# Side-chain replacements in a minibinder for an N-acetyltransferase domain

Target, an N-acetyltransferase domain-containing protein from Pseudomonadota: MKKLGIFINDQPAFEYDRSIELDGRQAAFLVKMDHDMDRGFRIHGELVSDPDVRQKATFVAMNLLKALRQQDQGKIAVSCAYISRRLPHVIEVHARDQDDRIHIEFVEEH

Starting binder, 65 residues: SEKDYFKISDLNEFLDGYPKEDQEIIKSFSAKSVLSFKNEEGKKEILEILDRIEKKLDKLAKEAQ

Modelled complex:
């Protein structure tokens, strides 16, 4: 069974079951997120005006951290679903709290 | 362009900025997923880290306005 693991400061925190199939409305919503992010966003105050899939996944991962603190299950699940579907070889997301920055690392399977 | 300053891509409003019908779709993602802390002993520490992270994200969003 495939899982996406979420690690915060190297501690295993959460798991998402990536084997669950998305229905058509859910899959369409991920596409809507893609299109909205194509307009650009800011990471650590810096503008990303033409984001690639990794930059989009990083922005979504930062939103995942806010959703985790809020314990908002829907936002947590959609964020994990996005990362799982767009980065299918990623098995772990690591967030590290470093001074004035948040570092997001995606760990891929062999 | 003026669209490049990213009203709906703002970190603080991204998922919250979607209309009600989309919010129902967002909630539907959790219907078949169970998210739980893997380490109950470390739960307090993780929540404290997440609180610091949220404060940093909020500060960065305000500075980007």
């Amino acid at each position: 069974m495939k899982k996406l693991g979420i690690f915060i400061n190297d501690q295993p925190a959460f798991e998402y079951d990536r084997s669950i199939e998305l229905d058509g409305r859910q899959a369409a919503f991920l596409v809507k997120m893609d299109h909205d992010m194509d307009r650009g966003f800011r990471i650590h105050g810096e503008l990303v005006s033409d984001p690639d899939v990794r930059q989009k996944a990083t922005f979504v991962a930062m939103n995942l951290l806010k959703a985790l603190r809020q314990q908002d299950q829907g936002k947590i699940a959609v964020s994990c679903a996005y990362i799982s579907r767009r980065l299918p070889h990623v098995i772990e997301v690591h967030a590290r709290d470093q001074d004035d920055r948040i570092h997001i690392e995606f760990v891929e399977e062999h | 362009s003026e669209k490049d300053y990213f009203k709906i891509s703002d970190l603080n409003e991204f998922l919250d900025g979607y209309p009600k019908e989309d919010q129902e779709i967002i909630k539907s993602f959790s219907a078949k997923s169970v998210l739980s802390f893997k380490n109950e002993e470390g739960k307090k520490e993780i929540l404290e880290i997440l609180d610091r992270i949220e404060k940093k994200l909020d500060k960065l969003a305000k500075e980007a306005q």

The site spread across the target's helices at Arg25 to Arg39 and Phe59 to Ala81, its strand around Phe14, and its loops near His44 and Asp97. The binder met it with four helices and a long loop between helices 3 and 4.

All structures and binding outcomes here were computational estimates, and none has been measured. Each mutant carried replacements in the binder and was compared with the template, the best design up to that point.

## Helix 3 and the long loop

Asp22Glu lengthened a helix 3 acid that lay against target Phe29 and formed a salt bridge with target Lys32. Predicted affinity was essentially unchanged. The glutamate kept both neighbours but lost the bridge, suggesting that this ion pair contributed little.

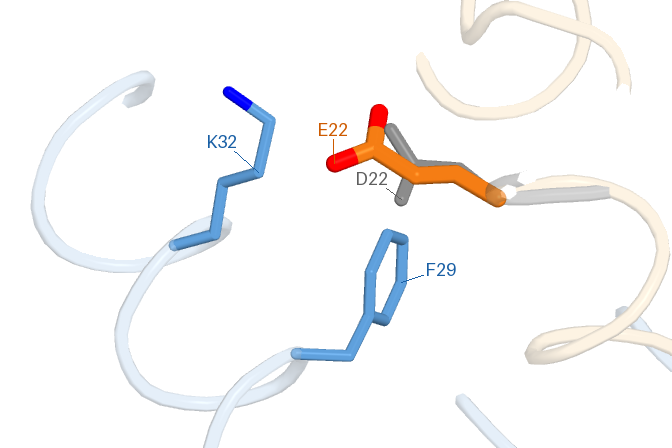
Asp22Glu beside target Phe29 and Lys32, with the old side chain gray, the new one orange and target residues blue. Throughout, dashed lines are the polar contacts of just the one model drawn; the discussion ignores those that don't recur across predictions.

Leu35Phe/Phe37Leu exchanged two hydrophobic loop residues. The leucine had rested on target Phe14, while the phenylalanine had only grazed target Ala13 and Phe14. Neither a gain nor a loss was predicted. Both new side chains merely brushed the target, so the exchange apparently found no snugger fit.

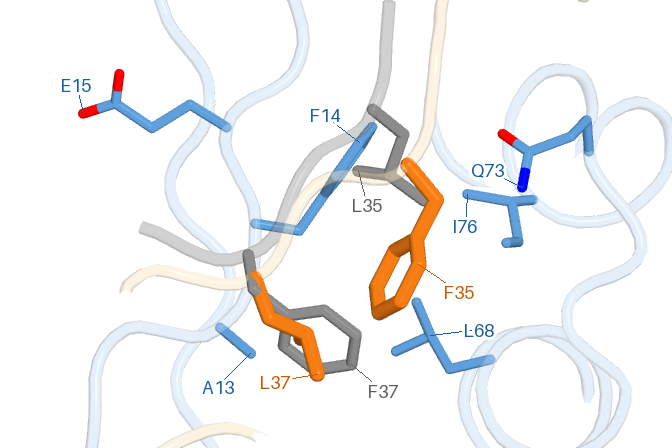
Leu35Phe/Phe37Leu near target Ala13, Phe14, Glu15 and Leu68.

Asn39Tyr put an aromatic ring at a loop position with no consistent target partner. Predicted binding stayed level. The tyrosine reached target Pro12, but a small patch at the rim probably buried too little surface to matter.

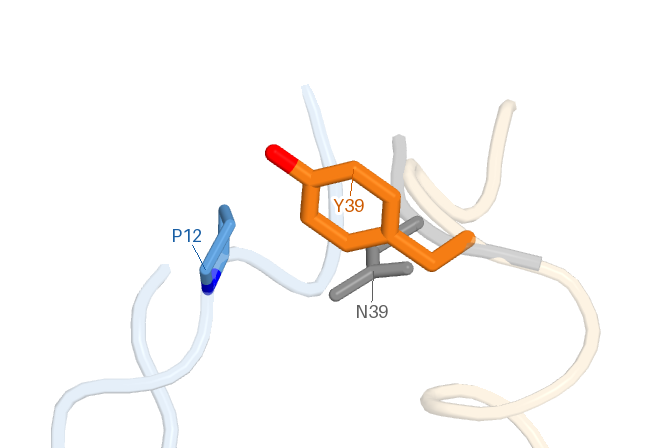
Asn39Tyr with target Pro12.

## The helix 3 pocket and helix 4

Phe29Glu/Ser33Gln altered a helix 3 ring seated among target Leu22, Gln26, Leu30, Ala77, Val78 and Ala81, and a loop serine touching target Tyr16. Predicted affinity held about steady. The glutamate made no lasting contact, and the glutamine skimmed target Ile20. Binder Ser36 gained a backbone hydrogen bond with target Glu15, and binder Leu15 met target Phe29. These adjustments may have offset the vacated hydrophobic pocket.

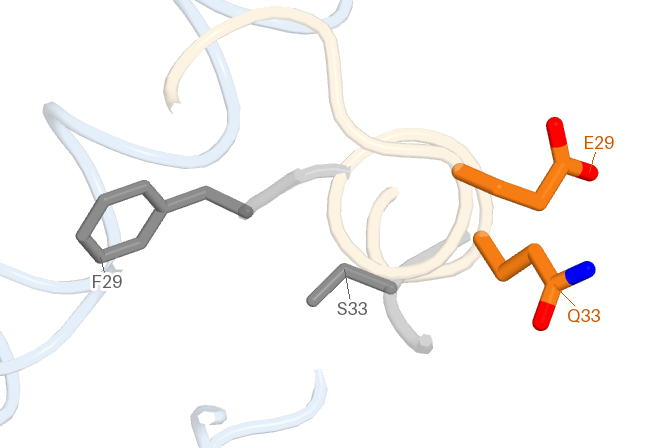
Phe29Glu/Ser33Gln, with the old binder laid onto the new pose and no target residue near enough to draw.

Ser28Ala/Lys56Trp replaced a serine hydrogen-bonded to target Gln26 and a helix 4 lysine that paired with target Asp97 and bonded to the backbone of target Asp99. The pair left predicted binding much as it was. The alanine retained a backbone hydrogen bond to Gln26. The tryptophan lay against target His44, Asp100, Arg101 and Ile102 and bonded to the Asp100 backbone, perhaps trading the salt bridge for packing of similar value.

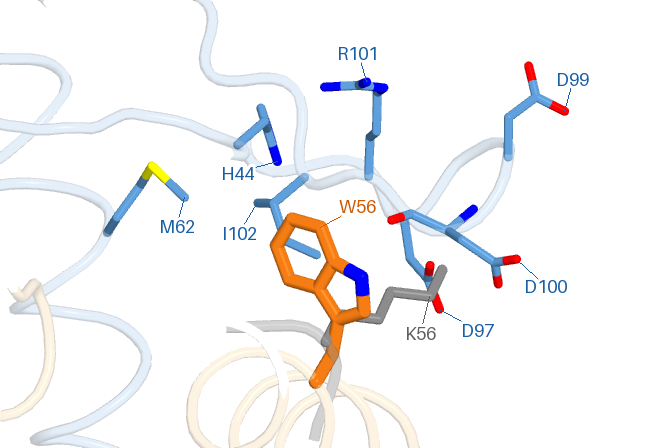
Lys56Trp among target His44, Asp97, Asp100, Arg101 and Ile102.

Phe29Glu/Glu45Arg again put an acid in place of the pocket-filling ring, and reversed the charge of a helix 4 residue hydrogen-bonded to target Gln11. The result was a large predicted loss. No reliable bound arrangement emerged, leaving no new contacts to interpret. Because Phe29Glu had been tolerated alongside Ser33Gln, the arginine or the disruption of two separate patches at once may have been responsible.

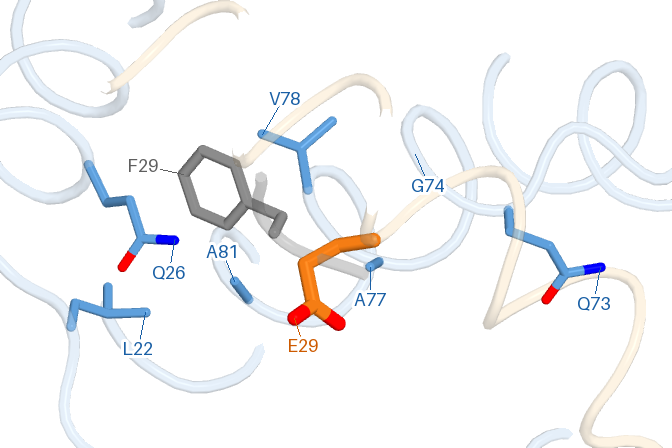
Phe29Glu laid onto the earlier design's pose, near target Leu22, Gln26, Ala77, Val78 and Ala81.

## Helix 2 and neighbouring surfaces

Leu15Tyr/Ile25Phe enlarged a helix 2 residue touching target Lys75 and a helix 3 residue lying along target Arg25, Gln26 and Phe29. No appreciable change in affinity was predicted. The tyrosine added contacts with target Met33, Asn63 and Val78 and a hydrogen bond to target Ser79, while the phenylalanine kept the isoleucine's partners. There seemed to be room for both rings, though the contacts did not explain the lack of benefit.

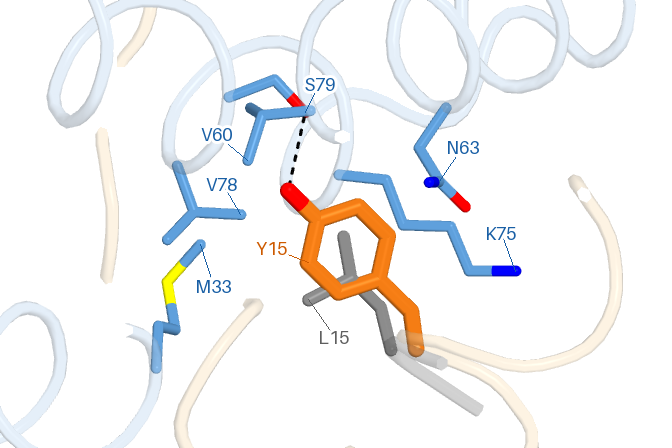
Leu15Tyr with target Met33, Asn63, Lys75, Val78 and Ser79.

Leu15Ile/Leu35Phe changed the binder leucines that touched target Lys75 and Phe14, respectively. This mutant roughly matched the template in predicted binding. Both contacts survived; the isoleucine also reached target Asn63, and the phenylalanine target Gln73 and Ile76. Some packing disappeared in binder helices 3 and 4, possibly cancelling the additions.

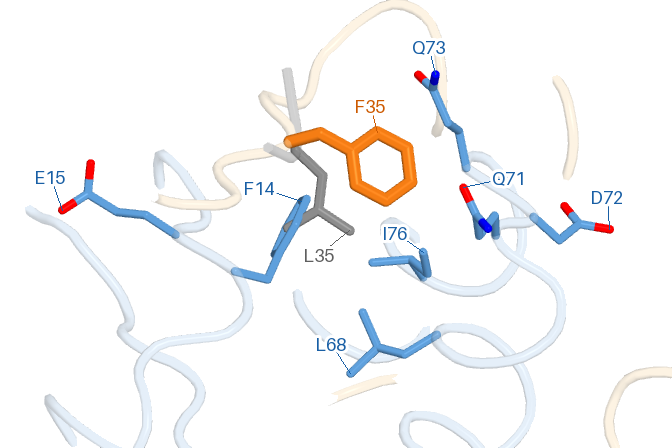
Leu35Phe near target Phe14, Gln73 and Ile76.

## Along helix 4

Lys56Ser shortened the side chain that bridged to target Asp97 and contacted target Asp99, Asp100 and Ile102. Predicted affinity hardly moved. The serine was left with a glancing contact to Asp100. With tryptophan also tolerated, the lysine looked dispensable, perhaps because binder Arg52 paired with Asp97 too.

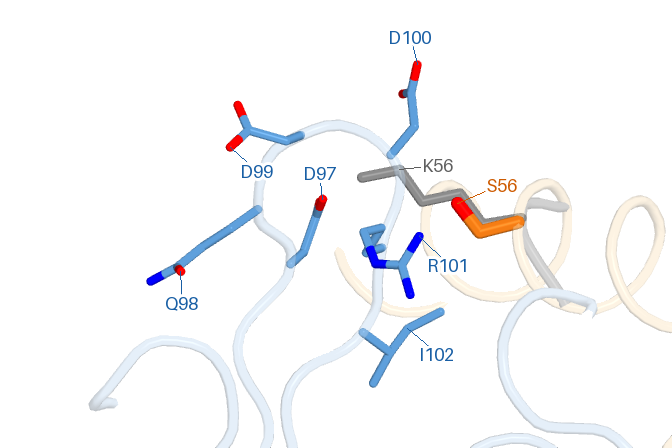
Lys56Ser beside the target stretch from Asp97 to Ile102.

Gly42Lys/Leu60Glu replaced a glycine that just reached target Gln11 and a leucine resting against target His44. The combination was predicted to improve binding and became the template. The lysine stayed at the fringe of Gln11, while the glutamate kept the His44 contact and added a hydrogen bond. A polar partner plausibly suited the histidine better, but replacing glycine could also have steadied helix 4, and neither replacement was tested alone.

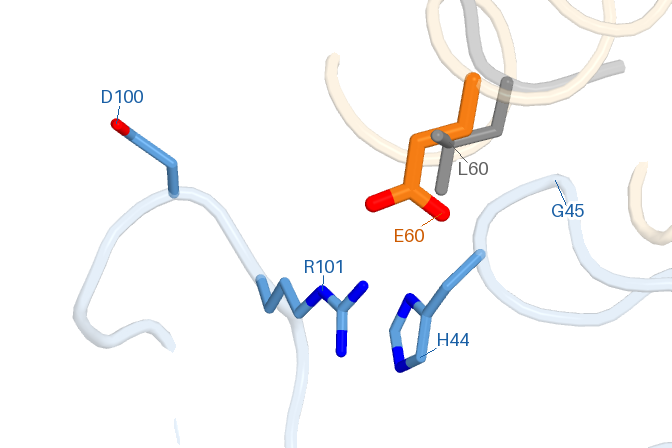
Leu60Glu with target His44, Gly45, Asp100 and Arg101.

Ala31Val/Leu50Arg changed a loop alanine that, in the new template, touched target Phe14 and Ala77, and a leucine nestled among target Ile8, Leu65, Leu68 and Arg69. Predicted affinity decreased, and the mutant was set aside. The valine touched target Ile20 instead, and the arginine retained only Arg69. A positive charge was probably a poor match for a hydrophobic patch bordered by arginine, although the bulkier valine may have contributed.

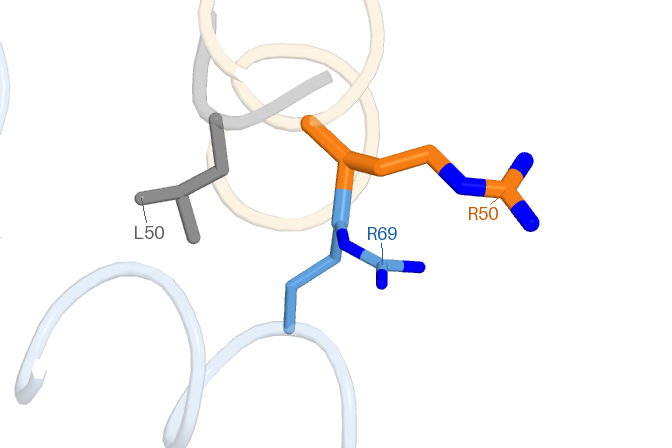
Leu50Arg beside target Arg69, with the old binder laid onto the new pose.

## Around the target's Gln26 to Asp36 helix

Phe29Ile/Leu35Asn shrank the ring in the helix 3 pocket and made polar a loop residue touching target Ala13 and Phe14. The predicted effect was negligible. The isoleucine still met target Gln26, Ala77 and Val78, and the asparagine lay against target Phe14 and Tyr16. Partial filling of the pocket apparently sufficed, perhaps helped by a new salt bridge between binder Lys32 and target Asp23.

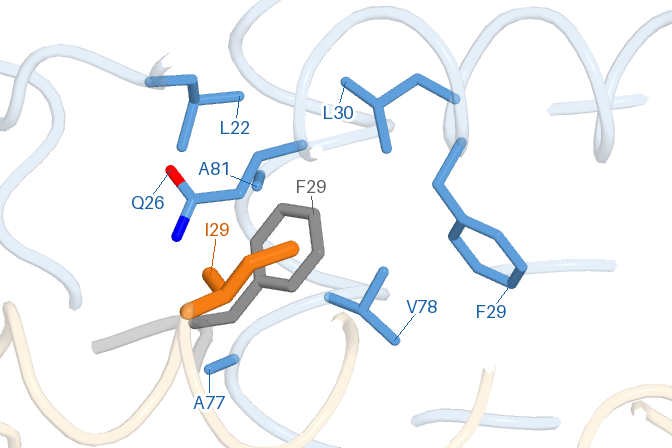
Phe29Ile among target Leu22, Gln26, Leu30, Ala77, Val78 and Ala81.

Asp16Arg/Tyr18Glu replaced an acid paired with target Lys75 and a tyrosine that lay over target Phe29 and Lys32 while hydrogen-bonding to target Asp36. Binding was predicted to remain comparable. The arginine scarcely reached Lys75, and the glutamate had no stable partner. Binder Ser9 took up a hydrogen bond to Asp36 and binder Leu11 met target Met37, which may have compensated.

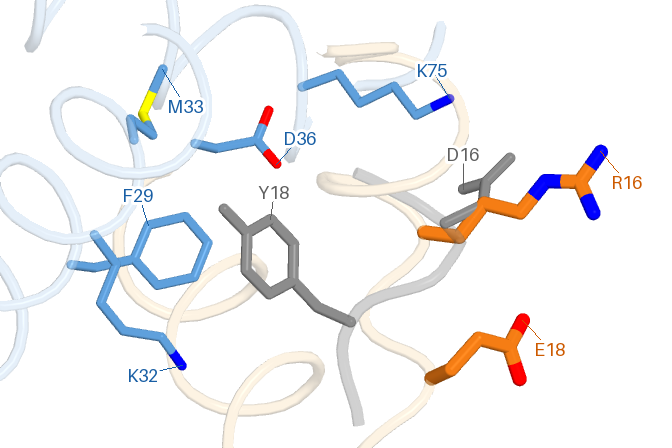
Asp16Arg/Tyr18Glu near target Phe29, Lys32, Asp36 and Lys75.

## Helices 1 and 2

Phe6Ile/Ile8Tyr altered two helix 1 residues. In the template, the phenylalanine touched target Asp36 and Arg39, and the isoleucine touched target Phe59. The predictions showed no real difference in binding. The new isoleucine had no persistent contact, while the tyrosine settled against target Arg39 and Gly40, seemingly substituting one peripheral ring contact for another.

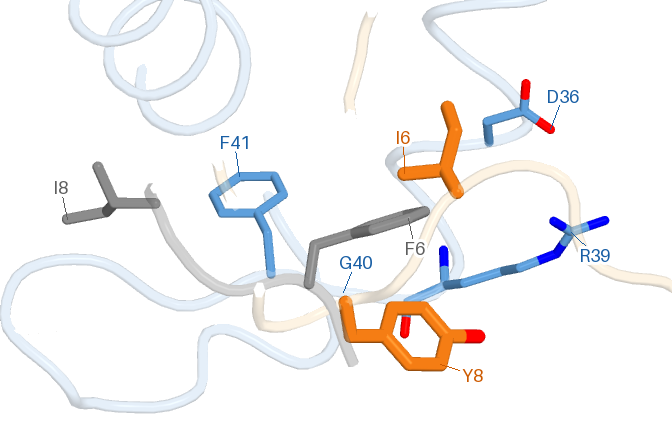
Phe6Ile/Ile8Tyr near target Asp36, Arg39, Gly40 and Phe41, with the old binder laid onto the new pose.

Phe6Gly removed the side chain beside target Asp36 and Arg39 altogether. It gave a predicted gain and was carried forward as the template. The glycine held no contact itself, but binder Ile8 reached target Gly40, binder Ser9 bonded to the backbone of target Asp36, and binder Ala31 formed a backbone hydrogen bond with target Asp17. Less bulk or greater flexibility may have let the binder reseat in a way that the branched isoleucine, paired with Ile8Tyr, had not allowed.

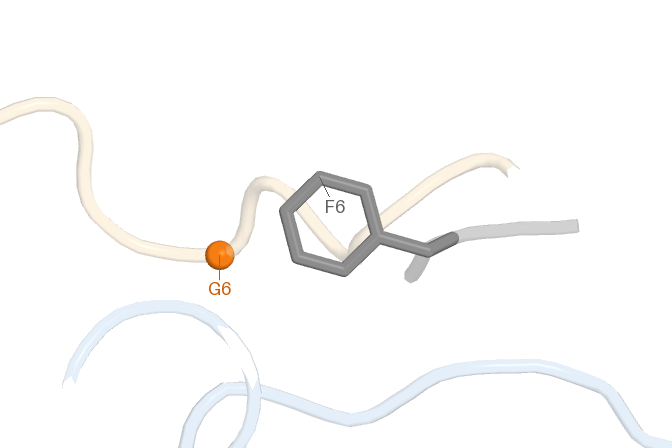
Phe6Gly, with the old binder laid onto the new pose and no target residue within drawing range.

Phe14Arg/Ser33Gln replaced a helix 2 ring lying among target Met33, Met37, Phe59 and Asn63, and the loop serine, which now touched target Phe14. Predicted affinity increased, making this mutant the template. The arginine gave up the ring's packing for a salt bridge with target Asp36. The glutamine lay along target Tyr16, Asp17 and Ile20 and bonded to the Asp17 backbone, while binder Asp10 gained a bridge to target Lys66. Better polar pairing was a plausible cause, but the credit could not be divided: Ser33Gln had otherwise appeared only with Phe29Glu, without net effect.

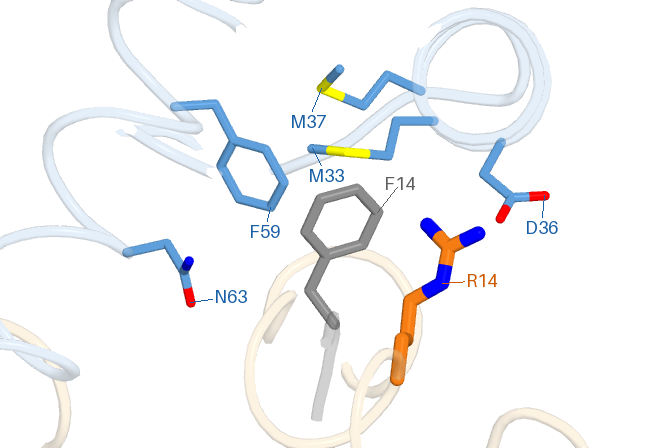
Phe14Arg with target Met33, Asp36, Met37, Phe59 and Asn63.

## The assembled interface

The best design overall combined Gly42Lys/Leu60Glu, Phe6Gly and Phe14Arg/Ser33Gln. It showed a large predicted gain over the starting binder, with a confidently modelled interface.

Final binder: SEKDYGKISDLNERLDGYPKEDQEIIKSFSAKQVLSFKNEEKKKEILEILDRIEKKLDKEAKEAQ

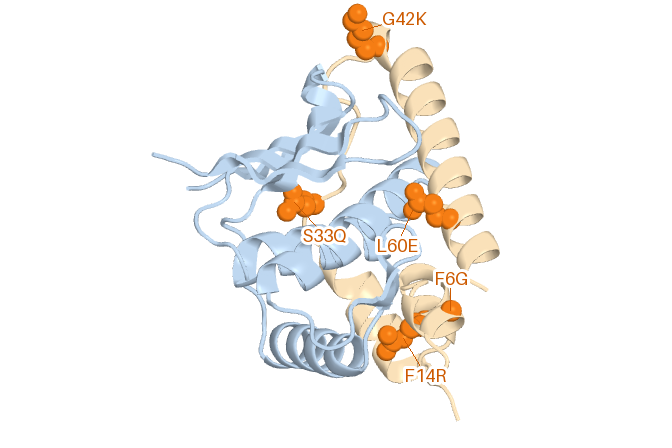
The final complex, with the target pale blue, the binder pale orange and side chains differing from the start as orange spheres.

The predictions favored a hydrophobic centre on helix 4, with binder Leu50 against target Ile8, Leu65 and Leu68. Binder Ile49, Ile53 and Leu57 extended that surface, and binder Leu11 covered target Phe59, though none of these four was varied. Binder Phe29 filled the pocket by target Ala77 and Val78. Isoleucine also served there in a double mutant, whereas the outcome with glutamate depended on the accompanying replacement.

Around these patches, the favored combinations offered matched polar groups: binder Glu60 for target His44, binder Arg14 for target Asp36, and binder Gln33 for the backbone of target Asp17. Each arrived as half of a pair, as did binder Lys42. Only glycine at binder position 6 earned a predicted gain by itself. Binder positions 22, 35 and 56 tolerated the alternatives tried.

The predictions argued against arginine at binder position 50 together with valine at 31, and most strongly against glutamate at 29 together with arginine at 45. They also gave little reason to add aromatic rings simply to touch more of this target.